# Shaping a minibinder for a MaoC-like protein

How can a helical binder cover a nonpolar patch while also satisfying the charged and polar groups around it? That is the problem at this site on a MaoC-like domain-containing protein from Gammaproteobacteria, where strands and loops place proline, isoleucine and phenylalanine near arginine, lysine, glutamate and serine.

Target sequence: MHYLEDLTDGLEFNLGSFIMSKEAILDFAEKYDPQAFHLDEEVAEEMFGGLIASGWHTSSLCHRLVVDNFLTQTACMASPGVDQLKFIKPAFVNDKLTGTLTVISTRQFESKPDRGIAKLQVELLNASREKVLSYIGGVIVSCKPANG

Starting minibinder: GEEETVESLKERVDNAYEDMKFVFRAIMIKADASGGDGENADEIFKIKMQKAAADKAYEAYKNSPNPSEEELLKLIDILKSALDTFLDFFFNIQ

Backbone model:
């Protein structure tokens, strides 16, 4: 269990990876982002050099990595949103995307010192280690209980 | 105890203000999602009033060339009170 005190500035977490399957891309896009370059391989080939996932799809899978490999292992009390969500590069069919989470800073609340805020940089990287997606998340995290 | 420096107090003020703004934003998002109607309306109004008062006090501090230790401690109390109220409300609204 990670408490606020355990999240030191610059600490980096490997969130693991996922592979962007064609079937998943088409299924998500049909439901949530039915643009031609997410559904039609010929159009996508002309525009981007191949079929690409919706940025909202990649962000959802990124969040799943954050949940599985960080949030469930952290004394998280609340996660009210994200800032500066950027879709930087396309995610192509069969890309392996790797998530990283870096602690930017933490601070105990002045008025309630049993908790504070952790500011987190989250990124997805492709196999060439280029950024595909990034955002900054703030989470409210408990401090370690007095008895340990 | 040991006395804080003016620079340490300025850092506490700036940090408390940033934290208060973060929690206020979280309150407004959560209140909008729940419709904002009914029994929370009076408390949200009070939250907004307290935020505005804190903003005004912080602006006065930022415009002051040499704030005294007493002035900084007073501002910390204002921001700490607001932050405490906002955290209590945020964790208790539906």

The 94-residue binder meets the target with helices 1 and 3. All structures and effects on binding described here are computed rather than measured. Each variant modifies the running best, initially the starting design, and is compared with it.

## 1. What does Phe22Asp + Glu69Lys do?

Result: Predicted binding is much weaker. In helix 1, binder Phe22 lies against target Pro80, Ile117, Gly138 and Ile140, a nonpolar patch that probably suits a carboxylate poorly. Binder Glu69, in helix 3, has no stable target contact. The variant yields no reliable bound structure, and the substitutions' effects cannot be separated.

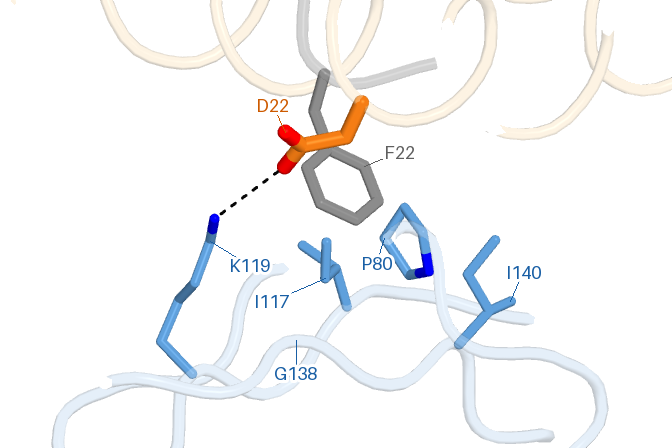
Phe22Asp near target Pro80, Ile117 and Ile140, with the old side chain gray, the new one orange and target residues blue. Only one of the repeated predictions is pictured each time, with dashes for its possible hydrogen bonds; the discussion ignores those that don't recur across predictions.

## 2. How does Ala16Val + Phe22Asp fare?

Result: This is a poorer predicted binder. Binder Ala16, in helix 1, only grazes target Glu110, and the variant's placement is too uncertain to show what valine does. Aspartate at 22 is common to both variants so far, which casts suspicion on it.

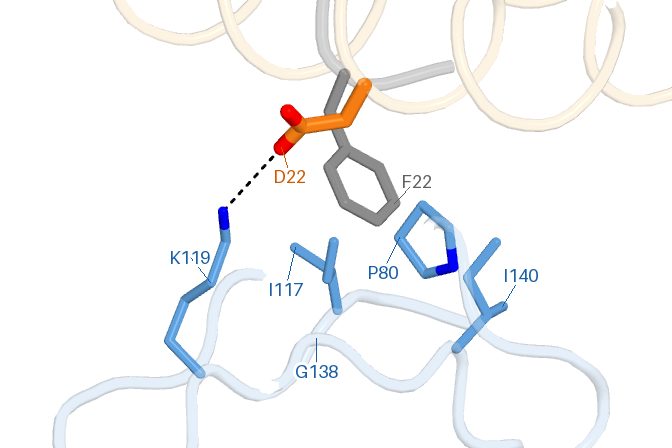
Phe22Asp beside target Pro80, Ile117, Gly138 and Ile140.

## 3. What follows from Leu83Glu?

Result: Computed binding goes up, and this becomes the running best. Binder Leu83, in helix 3, rests on target Phe109 and Ser111. Glutamate keeps those contacts and adds hydrogen bonds to Ser111 and to the backbone of Glu110 and Ser111. It likely helps by satisfying polar loop groups that leucine can only cover.

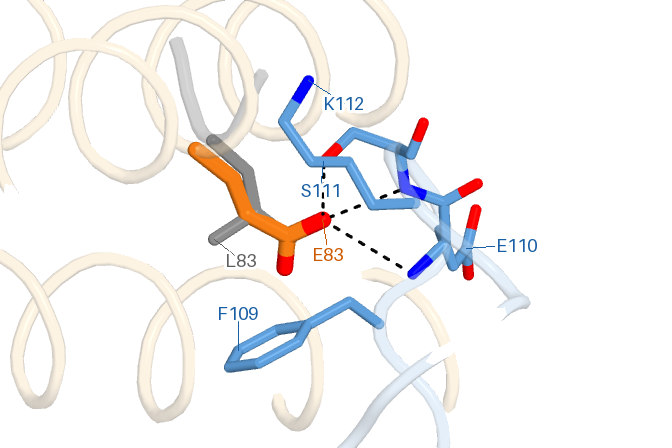
Leu83Glu with target Phe109, Glu110, Ser111 and Lys112.

## 4. What about Glu83Ala + Asp84Asn?

Result: The variant ranks far lower, with no dependable bound arrangement. Alanine cannot make the side-chain hydrogen bonds of binder Glu83. Next along helix 3, asparagine removes the charge of Asp84, which bonds to target Ser111 and forms a salt bridge with Lys112. Either change, or both, could loosen the hold on this loop.

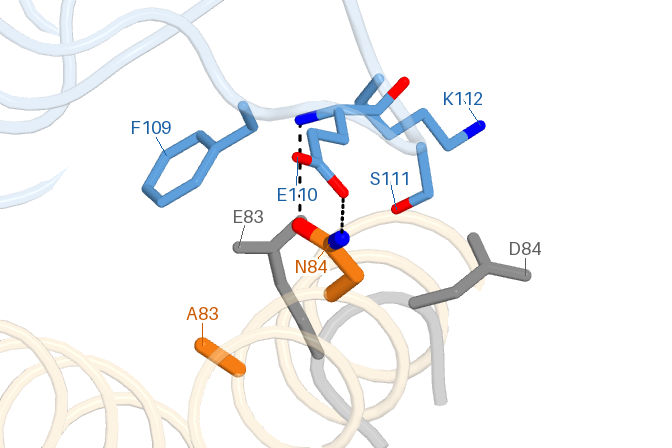
Glu83Ala + Asp84Asn beside target Phe109 through Lys112.

## 5. How does Phe91Asp compare?

Result: Predicted binding is about the same, so the running best stays. Near the end of helix 3, binder Phe91 contacts target Met77 and Ile140. Aspartate instead forms a salt bridge with target Arg115, while binder Phe22 also reaches target Val139. The gains may offset the lost packing.

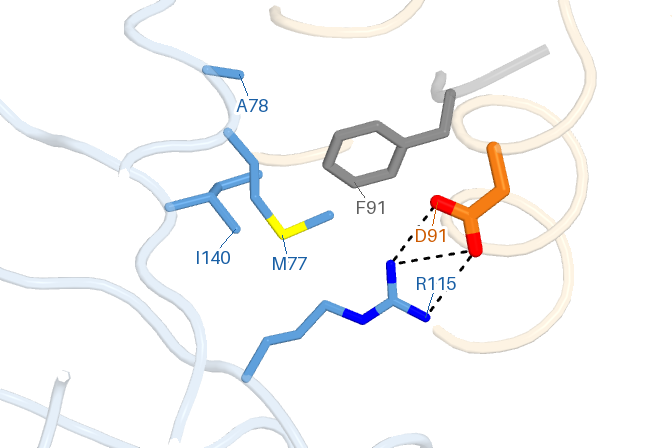
Phe91Asp among target Met77, Arg115 and Ile140.

## 6. What is the effect of Asp37Glu?

Result: It is predicted to be harmless, but is not kept. This binder loop position has no lasting target contact with either residue, and the substitution preserves its charge.

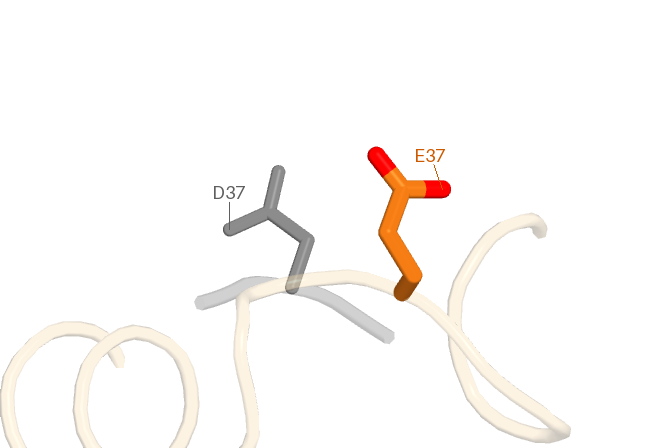
Asp37Glu, with no target residue close enough to draw.

## 7. What does Leu87Asn do?

Result: Computed binding goes down. At this helix 3 position, both leucine and asparagine touch target Phe109 and Lys112, so the contacts alone do not explain the drop. A polar amide may be a poorer match for the aromatic ring and the lysine's hydrocarbon stem.

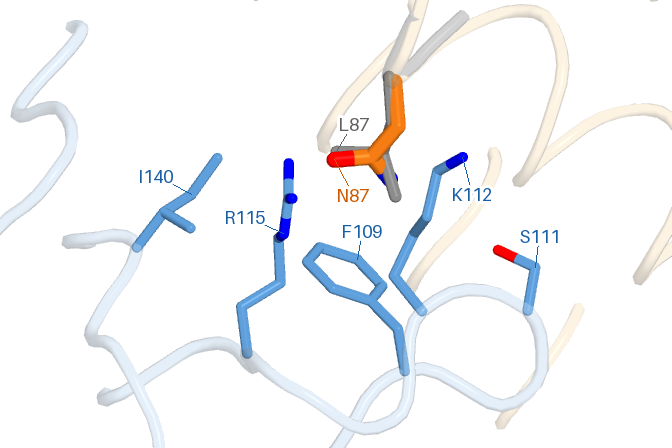
Leu87Asn near target Phe109, Lys112 and Arg115.

## 8. How does Asp84Ser fare?

Result: The variant ranks about level and is not adopted. Binder Ser84 retains the backbone hydrogen bond with target Ser111 and replaces the Lys112 salt bridge with a hydrogen bond. A charge here appears dispensable, which points toward Glu83Ala in variant 4, although asparagine need not behave like serine.

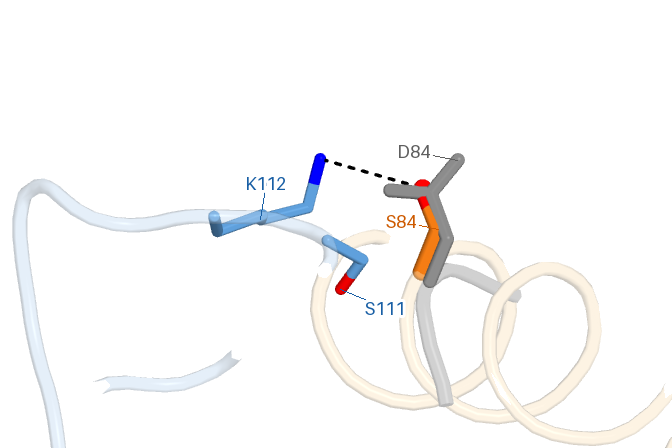
Asp84Ser with target Ser111 and Lys112.

## 9. What about Ala16Val alone?

Result: It gives a better predicted binder and joins the running best. Binder Ala16 has no steady contact in this background, whereas the larger valine reaches target Glu110. That added packing seems to outweigh the loss of binder Glu83's packing against target Ser111. It also implicates Phe22Asp in variant 2.

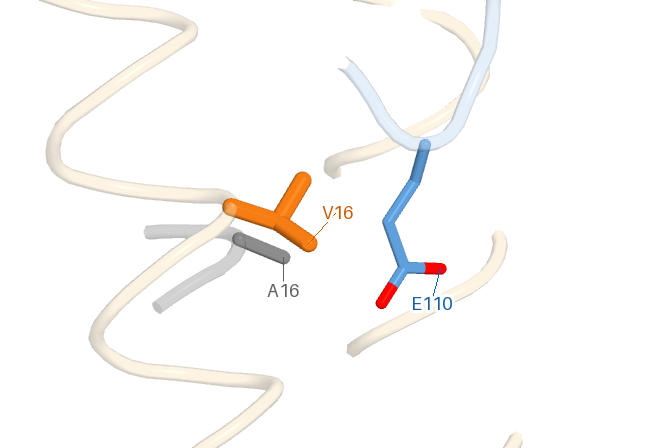
Ala16Val beside target Glu110.

## 10. What follows from Ser81Ala?

Result: Computed binding is essentially unchanged, and serine stays. Alanine generally favors helices, but neither residue engages the target from this spot in the binder's helix 3.

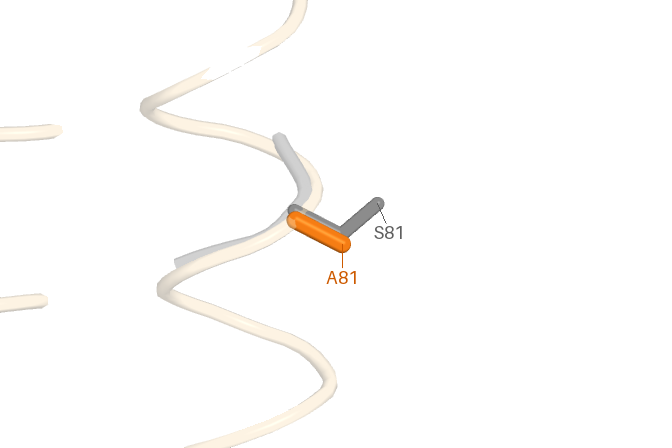
Ser81Ala, with no target residue near enough to show.

## 11. How does Asp88Thr compare?

Result: It is predicted to be harmless, and is not carried forward. Binder Asp88, in helix 3, forms a salt bridge with target Lys112, and threonine offers a hydrogen bond instead. As at 84, a hydroxyl seems an adequate partner for this lysine.

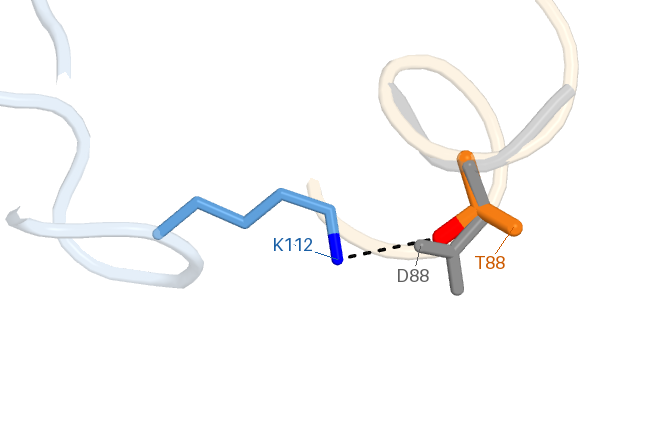
Asp88Thr next to target Lys112.

## 12. What does Glu18Gln + Asp88Tyr do?

Result: Predicted binding is weaker. Binder residue 18, in helix 1, only brushes target Arg107 before and after. Binder Tyr88 gives up the salt bridge and scarcely meets target Lys112. Unlike threonine, it supplies no replacement bond, a plausible cause, though the lost charge at 18 may also count.

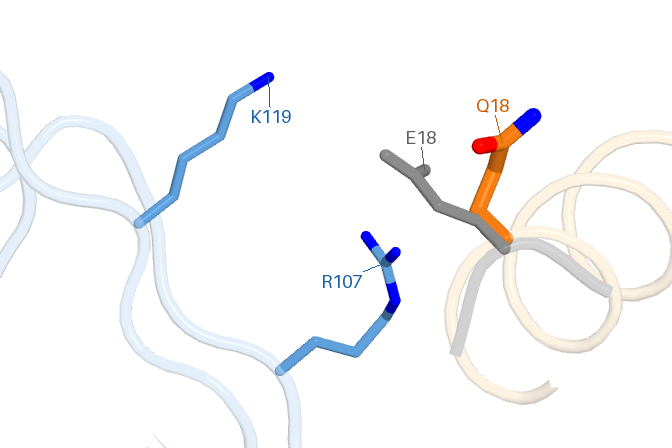
Glu18Gln near target Arg107 and Lys119.

## 13. What is the effect of Phe91Glu?

Result: The ranking holds about steady, and the running best stands. Like aspartate, binder Glu91 trades packing against target Met77 and Ile140 for a salt bridge with Arg115. Either acid apparently reaches the arginine.

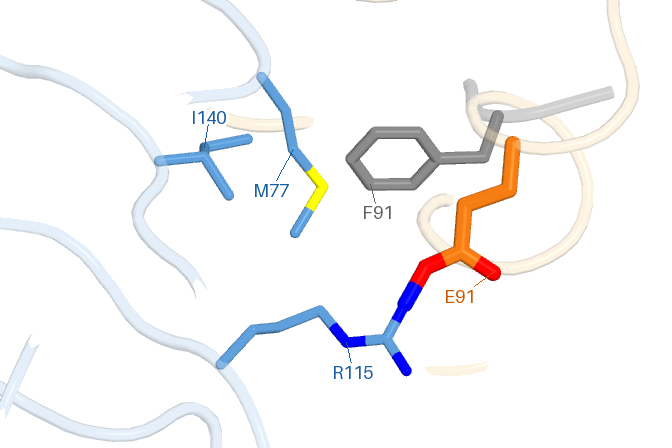
Phe91Glu among target Met77, Arg115 and Ile140.

## 14. How does Ala26Val + Lys80Val fare?

Result: The pair is predicted to be helpful, and both are kept. Binder residue 26, in helix 1, still contacts target Pro80, and binder residue 80, in helix 3, still contacts target Glu110 and Ser111. Elsewhere, binder Phe22 gains target Val139, binder Arg25 gains target Pro80, and binder Phe90 gains target Met77. This suggests a snugger fit, but neither valine can be credited alone.

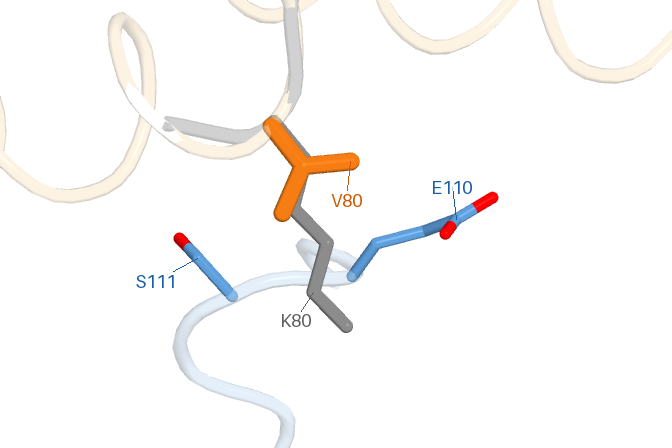
Lys80Val beside target Glu110 and Ser111.

## 15. What about Phe22Lys + Asp84Gly?

Result: Computed binding goes down sharply. Binder Lys22 touches target Pro80 and Ile117 but loses Gly138, Val139 and Ile140. Binder Gly84 keeps only its backbone bond with target Ser111, and glycine tends to destabilize helices. Neighboring contacts shift too, with binder Asn15 losing a hydrogen bond to target Arg107. Uncovering the nonpolar patch is a likely cost, though both substitutions may contribute.

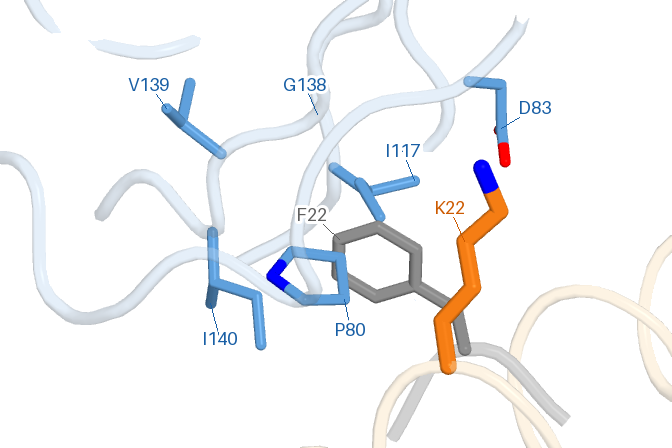
Phe22Lys with target Pro80, Ile117, Val139 and Ile140.

## 16. What follows from Phe22His + Leu87Phe?

Result: This is a far poorer predicted binder. Binder His22, smaller and more polar than phenylalanine, also loses target Gly138, Val139 and Ile140. Binder Phe87 keeps target Phe109 and Lys112 and adds Arg115, but binder Asp84 loses its backbone bond with target Ser111. Poorer coverage at 22 and extra bulk at 87 are both possible causes.

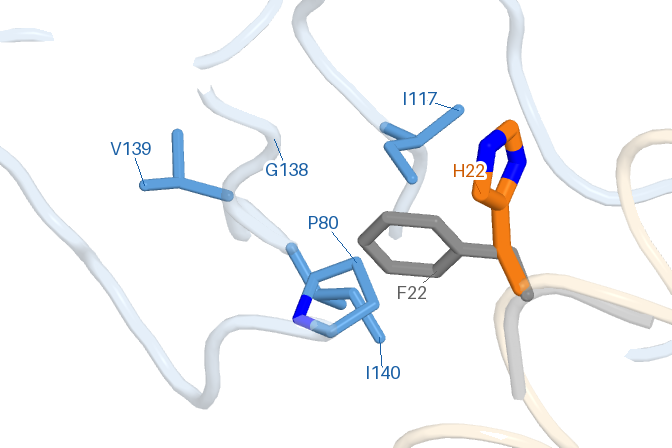
Phe22His with target Pro80, Ile117, Val139 and Ile140.

## 17. How does Glu39Lys + Phe91Asp compare?

Result: The variant ranks higher, and both substitutions are kept. Binder residue 39, in a loop, has no steady target contact either way. Binder Phe91, by now lying against target Met77 and Arg115, gives way to an aspartate that forms a salt bridge with Arg115. Phe91Asp alone made little difference in variant 5, so the gain could come from Lys39, the altered background or the combination.

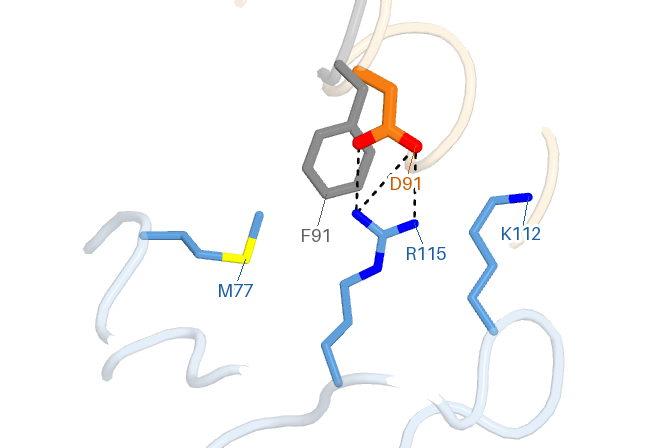
Phe91Asp near target Met77, Lys112 and Arg115.

## Which design comes out on top?

Variant 17 is the overall best, carrying Ala16Val + Ala26Val + Glu39Lys + Lys80Val + Leu83Glu + Phe91Asp. Its predicted binding is much stronger than the starting design's, and its interface is modelled with confidence.

Final sequence: GEEETVESLKERVDNVYEDMKFVFRVIMIKADASGGDGKNADEIFKIKMQKAAADKAYEAYKNSPNPSEEELLKLIDILVSAEDTFLDFFDNIQ

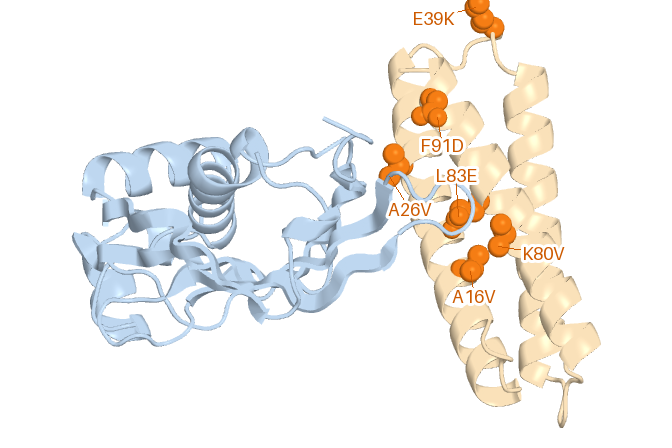
The final complex, with the target pale blue, the binder pale orange and side chains that differ from the start as orange spheres.

## What does this target want from a binder?

The predictions favor a nonpolar center with well-placed polar partners around it. On helix 1, binder Phe22 covers the patch from target Pro80 to Ile140, with Val26 and Ile29 also against the proline. Binder Val16 and Arg12 meet target Glu110, while binder Asn15 and Asp19 bond to target Arg107, although positions 12, 15, 19 and 29 are never varied.

On helix 3, the predictions favor glutamate at 83 to hydrogen-bond with the target's Glu110–Ser111 loop, and leucine at 87 against target Phe109. Valine at 80 is supported only alongside Val26. Binder positions 84 and 88 each accept aspartate or a small hydroxyl side chain facing target Lys112, and 91 accepts phenylalanine or an acid paired with target Arg115.

The changes to avoid are charged or polar replacements at 22, asparagine at 87, and probably substitutions that strip the side-chain bonds from 83, 84 or 88. Apart from Leu87Asn, these cautions rest on paired substitutions and are less certain.